User: The target is an archaeal KH domain-containing protein: MAFFKDKTGVSPINCIGVNGSIIFVVESGSAKKAVGQNGEKVKAISSALKKDIKIVERGKTMEDTIEKFIYPIPFNSSKVVKGTLAILLKNPEDRKKLNGNGRKTLRQLRELVKMYHQNVRSVQLL
The starting binder is a nanobody: QVQLQESGGGLVQAGGSLRLSCAKSGRYLSLKGMGWFRQAPGKEREFVAAIAGLSGKTNYADSVKGRFTILRDKGMNTAYLQMNSLEPEDTAVYYCAAAQTVIGGSYDFAFWGQGTQVTVSS

Predicted complex (target, then binder):
Amino acid sequence: MAFFKDKTGVSPINCIGVNGSIIFVVESGSAKKAVGQNGEKVKAISSALKKDIKIVERGKTMEDTIEKFIYPIPFNSSKVVKGTLAILLKNPEDRKKLNGNGRKTLRQLRELVKMYHQNVRSVQLL
Amino acid sequence: QVQLQESGGGLVQAGGSLRLSCAKSGRYLSLKGMGWFRQAPGKEREFVAAIAGLSGKTNYADSVKGRFTILRDKGMNTAYLQMNSLEPEDTAVYYCAAAQTVIGGSYDFAFWGQGTQVTVSS
Repeated sequence: MAFFKDKTGVSPINCIGVNGSIIFVVESGSAKKAVGQNGEKVKAISSALKKDIKIVERGKTMEDTIEKFIYPIPFNSSKVVKGTLAILLKNPEDRKKLNGNGRKTLRQLRELVKMYHQNVRSVQLL
Repeated sequence: QVQLQESGGGLVQAGGSLRLSCAKSGRYLSLKGMGWFRQAPGKEREFVAAIAGLSGKTNYADSVKGRFTILRDKGMNTAYLQMNSLEPEDTAVYYCAAAQTVIGGSYDFAFWGQGTQVTVSS
């Protein structure tokens, strides 16, 4: 948190570590400042931490954040039921893409959506 | 540390083909997408094509649809632009670009290469 602010001038809302990646969540409108000119700030952080760095702007809603995170994969709706985030994909063939690489993207998304629903423990693609 | 370097530009006759490559160097930075832009003399830089890292979904400018194909390797370390049926109007400096994040519903292309010249003679 403090290291990110020192390097970027942006205070992250959240910092999420998953599978060798760190996701920094910033307020809407702050991502360009955090990335820096020609990506210099995000490059510096990635090199210093020796981790894959992602910068994500917080959406007003859970669905806004999902849309940004899996862009450009479209989905029709999402809902949290009994600790499961269910996402209704617009194109069923996209399940394979989101399930790829050991479900890395979905695990990151699960942690990311805890900003809206702290009890989320799994993700289901419909 | 992360840098983009284009290659594959050159002089070609109308109707010919070229393949551009863009290599990403450096570690610890995954990309949401890669793309190609071009700038002809006296004109503004224009979008050519983009490919998503996660889905592989492609987008093309109308002027190049059916003639150009954007490709990438699985790790998003290299993007390619296959250019077929080249026309003199395709003459431009071609720039590789990459996005680490999405802003405003589209790729934030923050990383740029130096450009490679493509000249299509009539």
Where do they meet?

Reply: The site spans target helices carrying Lys32, Val35, Val42 and Ser46, a strand from Asp52 to Glu57, and a loop around Tyr71. Numbering runs sequentially along each chain, not by an antibody scheme. Every structure and outcome here comes from computation, with no laboratory measurement behind it.

User: In the binder's CDR3, Tyr107 rests on target Tyr71, and Asp108 forms a salt bridge with target Lys32. Do tyrosine 107 to phenylalanine and aspartate 108 to tyrosine together weaken or strengthen the association?

Reply: They are predicted to strengthen it, so this variant becomes the parent sequence. Phe107 stays on Tyr71, while Tyr108 lies against target Lys32 and Val35. Burying nonpolar surface may be worth more than an exposed salt bridge.

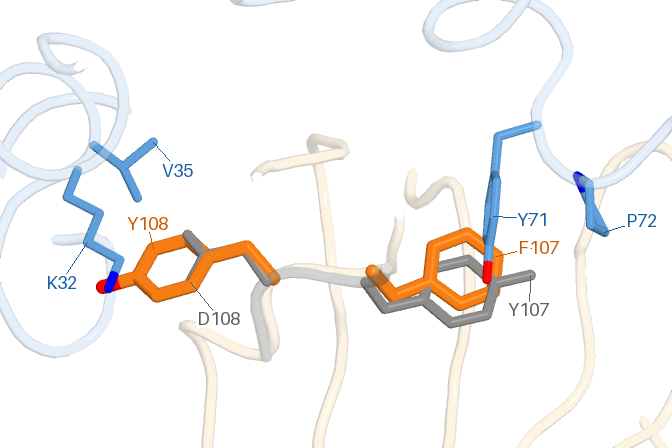
Phe107 and Tyr108 near target Lys32, Val35 and Tyr71, with old side chains gray, new ones orange and target residues blue. Throughout, dashed lines are the polar contacts of just the one model drawn; a bond that most other predictions lack is treated as absent in the text.

User: CDR1's Tyr28 lies against target Ser46, Lys50 and Lys51, and Gln100 hydrogen-bonds to the target's Ile53 backbone. What would you expect from tyrosine 28 to glycine with glutamine 100 to phenylalanine?

Reply: Probably no real change in binding, so the parent sequence stays. Gly28 makes only backbone hydrogen bonds, while Phe100 contacts target Val42 and Ile53 through Ile55. A loss at one position may offset a gain at the other.

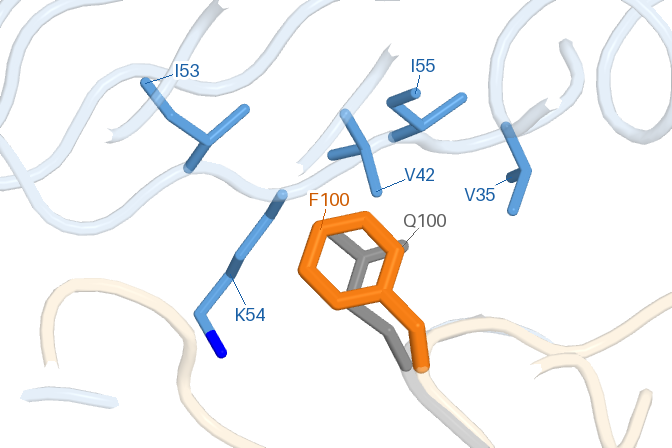
Glutamine 100 to phenylalanine beside target Val42, Ile53, Lys54 and Ile55.

User: Ser30 hydrogen-bonds to target Asp52, and Ile103 touches target Ala31 and Lys32. Do serine 30 to lysine and isoleucine 103 to aspartate undermine what the parent sequence does well?

Reply: Yes, severely in the prediction, which finds no reliable pose. Both put charge into close contacts, and either could be responsible.

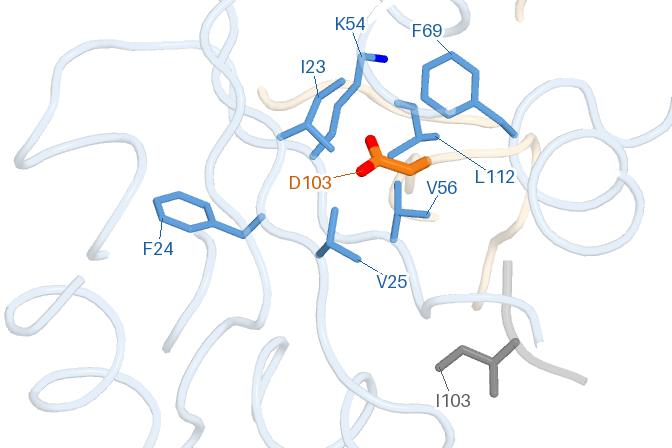
Isoleucine 103 to aspartate, overlaid on the parent pose, with target Lys54, Val56 and Phe69.

User: Ser106 only grazes target Tyr71. Is serine 106 to arginine likely to harm binding?

Reply: No, it is likely neutral, and is not carried forward. Arginine also just brushes Tyr71, so its extra length presumably points into solvent.

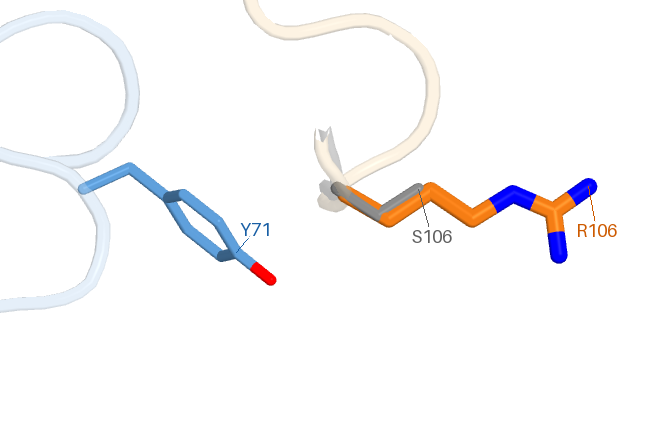
Serine 106 to arginine beside target Tyr71.

User: Leu29 sits against target Val42. Does leucine 29 to arginine weaken or strengthen the association?

Reply: It greatly weakens the predicted association. The pose shifts, leaving Arg29 near the like charge of target Lys104, and binder Val2 and Tyr28 lose backbone hydrogen bonds. The nonpolar patch around Val42 seems a poor home for charge.

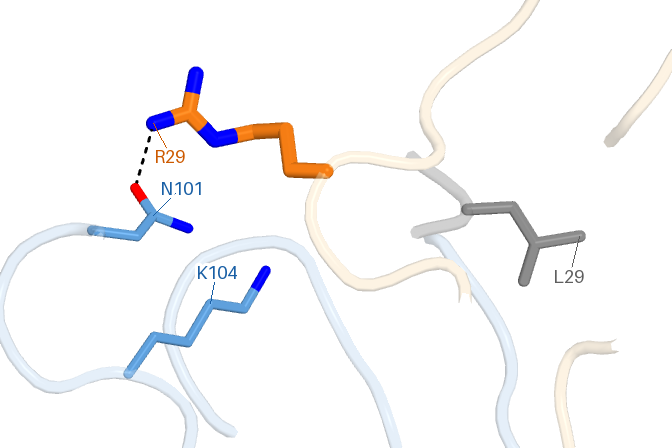
Leucine 29 to arginine near target Asn101 and Lys104, with the parent binder overlaid on the new pose.

User: Tyr108 covers target Lys32 and Val35. What would you expect from reverting tyrosine 108 to aspartate?

Reply: Probably weaker binding. The salt bridge with Lys32 returns, but the ring's packing is gone. Since Phe107 stays in place, this shows that tyrosine at 108 helps in its own right.

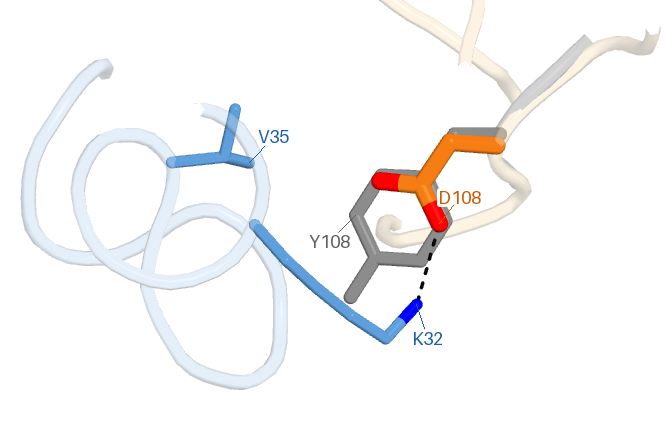
Tyrosine 108 to aspartate beside target Lys32 and Val35.

User: CDR2's Ala52 rests on target Pro72. Does alanine 52 to arginine undermine the parent sequence?

Reply: Yes, heavily, and the prediction no longer settles on a pose. A space that suits a methyl group probably cannot hold a long, charged side chain.

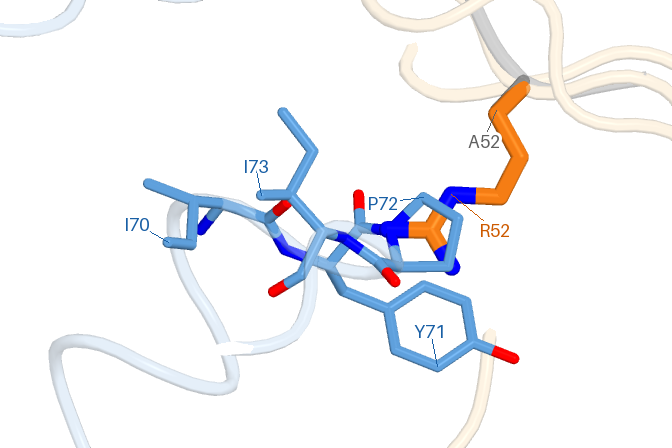
Alanine 52 to arginine, overlaid on the parent pose, near target Tyr71, Pro72 and Ile73.

User: Ser106 skims target Tyr71, while Phe111 contacts target Gly39, Val42 and Lys43. Is serine 106 to phenylalanine with phenylalanine 111 to histidine likely to be harmful?

Reply: Yes, likely very harmful, with no dependable pose. Position 106 tolerates arginine, so I suspect the smaller, more polar ring at 111, though neither mutation is tested alone.

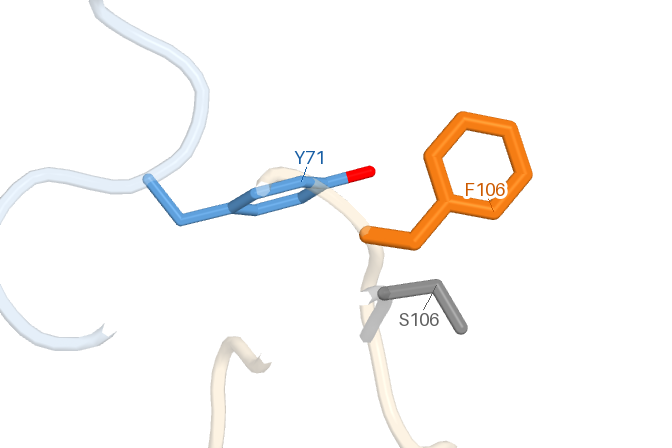
Serine 106 to phenylalanine, overlaid on the parent pose, beside target Tyr71.

User: Tyr28 leans on target Ser46, Lys50 and Lys51, and Phe107 on target Tyr71. Do tyrosine 28 to threonine and phenylalanine 107 to tyrosine weaken or strengthen the association?

Reply: They sharply weaken it in the prediction, leaving the pose uncertain. The starting design docks with Tyr107, which casts suspicion on Thr28. Its branching might disturb backbone bonding that glycine allows, but the pair cannot be separated.

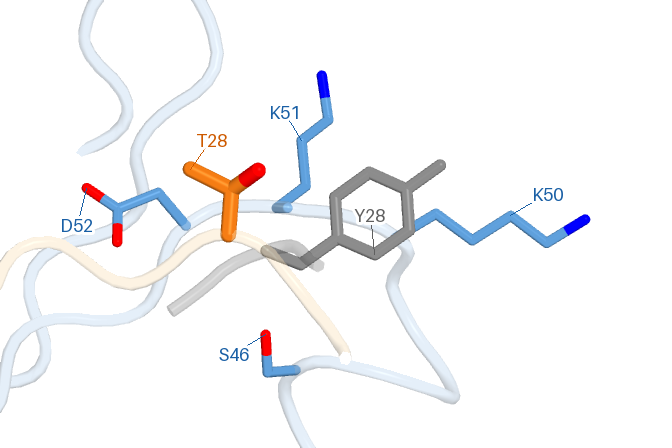
Tyrosine 28 to threonine, overlaid on the parent pose, near target Ser46, Lys50 and Lys51.

User: Leu54 touches target Ile73. What would you expect from leucine 54 to valine?

Reply: Probably weaker binding. Val54 contacts target Lys97 instead, and an added backbone bond from binder Tyr28 does not compensate. Leucine's longer reach seems to suit the hydrophobic surface at Ile73.

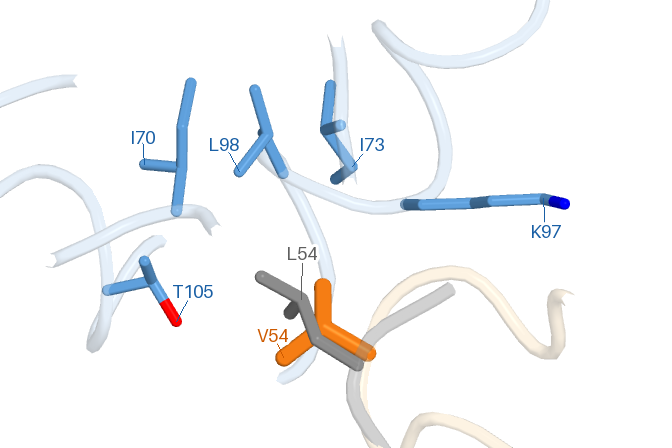
Leucine 54 to valine near target Ile70, Ile73 and Lys97.

User: Thr101 hydrogen-bonds to the target's Ile55 backbone. Does threonine 101 to valine undermine the parent sequence?

Reply: No, it is predicted to build on it, and the variant becomes the new parent sequence. Val101 nestles against target Ala31 and Ile55. Binder Tyr28 gains backbone bonds with target Asp52 and Ile53, although Tyr108 leaves Val35. Swapping a hydroxyl for a methyl keeps the shape and probably suits these nonpolar neighbours better.

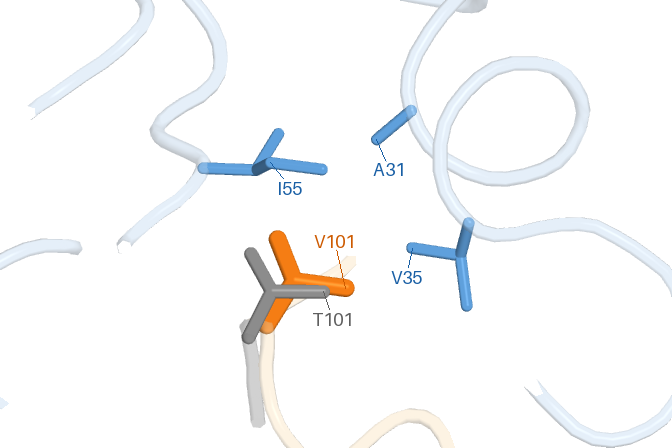
Threonine 101 to valine among target Ala31, Val35 and Ile55.

User: Ile103 contacts target Ala31 and Lys32. Is isoleucine 103 to valine likely to harm binding?

Reply: No, it is likely neutral, and isoleucine stays. Valine keeps Lys32 and gives up Ala31, a contact that apparently adds little at this position.

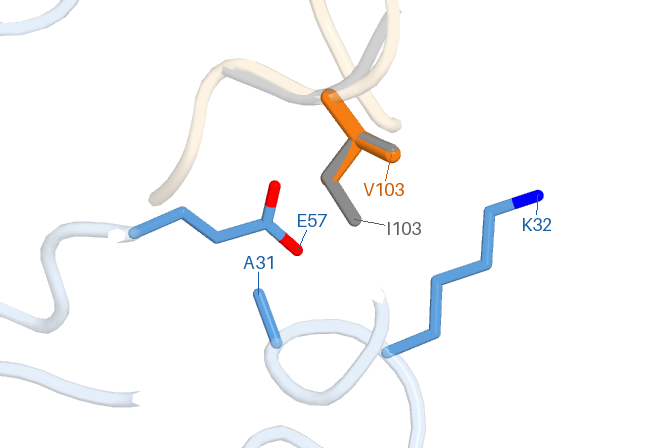
Isoleucine 103 to valine beside target Ala31 and Lys32.

User: Arg27 is in marginal contact with target Ser46, and Tyr108 lies on target Lys32. Do arginine 27 to lysine and tyrosine 108 to tryptophan weaken or strengthen the association?

Reply: They weaken the modelled association considerably. Lys27 remains peripheral and Trp108 reaches both Lys32 and Val35, but binder residues 28, 29 and 101 lose contacts. The larger ring may push the binder out of position, though the lysine could also contribute.

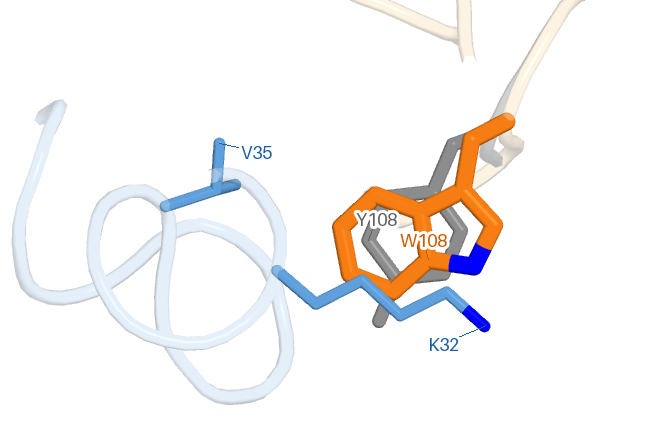
Tyrosine 108 to tryptophan beside target Lys32 and Val35.

User: Leu29 now contacts target Val42, Ser46 and Ile53, while Ala110 just brushes target Val35, Asn38 and Gly39. What would you expect from leucine 29 to serine with alanine 110 to arginine?

Reply: Probably much weaker binding, and no convincing pose emerges. Serine removes a hydrophobic contact and arginine may crowd the Gly39 loop. Either might be enough.

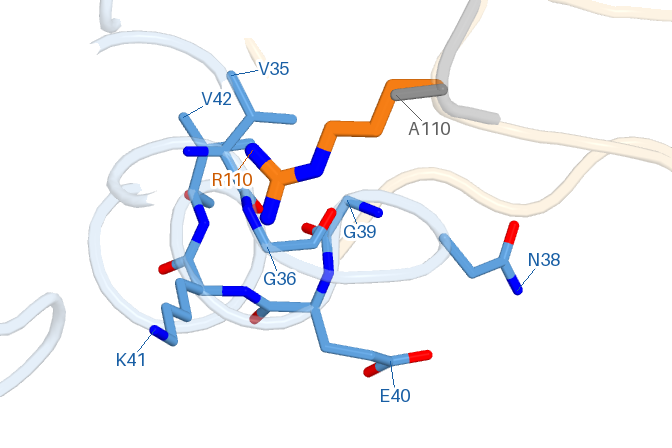
Alanine 110 to arginine, overlaid on the parent pose, near target Val35, Asn38 and Gly39.

User: Leu29 has those same contacts, and Gln100 bonds to the target's Ile53 backbone. Do leucine 29 to isoleucine and glutamine 100 to isoleucine undermine the parent sequence?

Reply: No, they build on it in the prediction, and both enter the parent sequence. Ile29 meets target Val42, Lys43 and Ser46, and Ile100 meets Val35 and Val42. Binder Ser30 gains a backbone bond with target Ile53, while Phe111 leaves Val42. The isoleucines plausibly cover this nonpolar patch better, but neither can be credited alone.

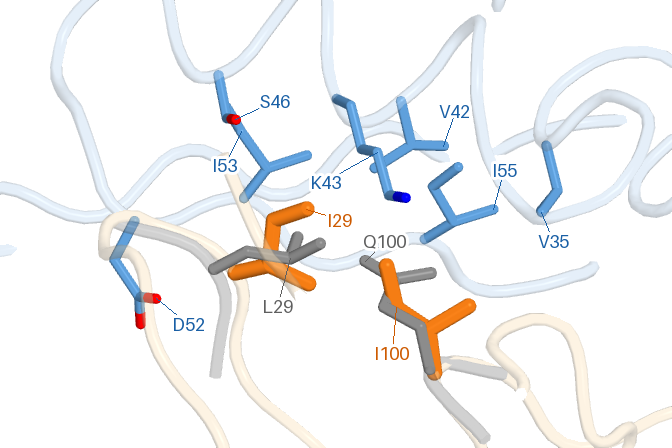
Ile29 and Ile100 among target Val35, Val42, Lys43 and Ser46.

User: Ser55 touches target Ile73 and makes a backbone bond to Lys97, and Gly105's backbone bonds to target Tyr71. Is serine 55 to aspartate with glycine 105 to asparagine likely to be harmful?

Reply: Yes, likely harmful. Asn105 keeps its bond, but Asp55 loses the one to Lys97 and sits near target Asp94. Repulsion between the aspartates could explain it, though losing glycine's flexibility may also matter.

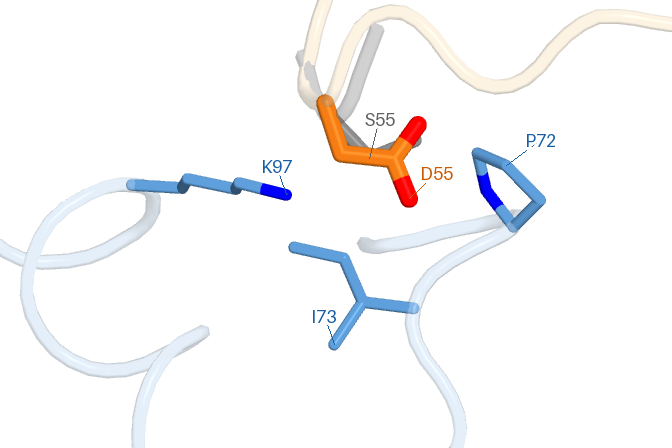
Serine 55 to aspartate near target Pro72, Ile73 and Lys97.

User: Tyr28 contacts target Ser46, Lys50 and Lys51, and its backbone pairs with Ile53. Does tyrosine 28 to asparagine weaken or strengthen the association?

Reply: It is predicted to weaken it. Asn28 retains Ser46 and Ile53 but misses both lysines, whose long chains probably favor lying against a ring. That fits the idea that Phe100 masks a loss in the Gly28 variant.

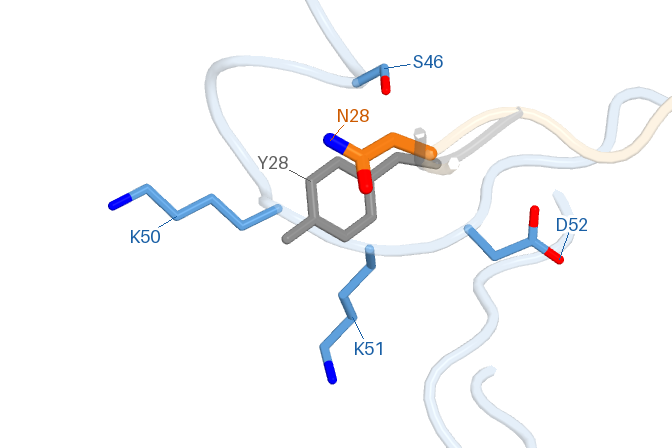
Tyrosine 28 to asparagine near target Ser46, Lys50 and Lys51.

User: Ala110 makes a backbone hydrogen bond with target Gly39. What would you expect from alanine 110 to histidine?

Reply: Probably far weaker binding. His110 touches target Val35, but the Gly39 bond disappears, as does binder Ser30's bond to target Ile53. A bulky side chain likely holds the backbones apart.

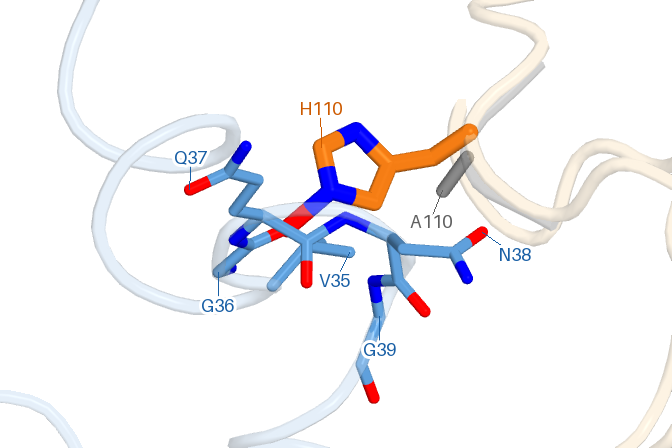
Alanine 110 to histidine near target Val35, Asn38 and Gly39.

User: Which design is best overall, and what does this target want?

Reply: The best carries Ile29, Ile100, Val101, Phe107 and Tyr108. Its predicted binding is far better than the starting design's, with moderate confidence in the interface: QVQLQESGGGLVQAGGSLRLSCAKSGRYISLKGMGWFRQAPGKEREFVAAIAGLSGKTNYADSVKGRFTILRDKGMNTAYLQMNSLEPEDTAVYYCAAAIVVIGGSFYFAFWGQGTQVTVSS

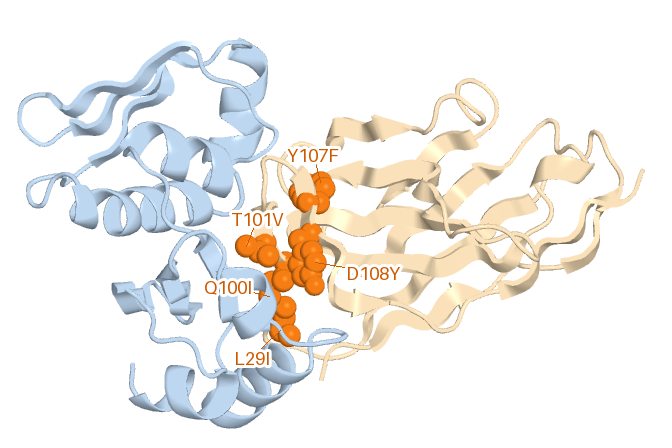
The final complex, with the target pale blue, the binder pale orange and side chains that differ from the start as orange spheres.

The predictions favor aliphatic side chains at binder positions 29, 100 and 101, covering target Ala31, Val35, Val42 and Ile55. They favor tyrosine at 28 against target Lys50 and Lys51, and tyrosine over aspartate at 108 against Lys32. Phe107 and Phe111 add aromatic contacts, though their individual worth is unresolved. Leucine suits 54, beside target Ile73, while 103 accepts isoleucine or valine, and 106 serine or arginine.

Backbone hydrogen bonds from binder residues 28 and 30 to target Ile53, and from 110 to Gly39, appear to hold this packing in place. The predictions argue for small residues at 52 and 110, and against positive charge at 29. Less certainly, because each comes in a pair, they discourage aspartate at 55 or 103, tryptophan at 108 and histidine at 111.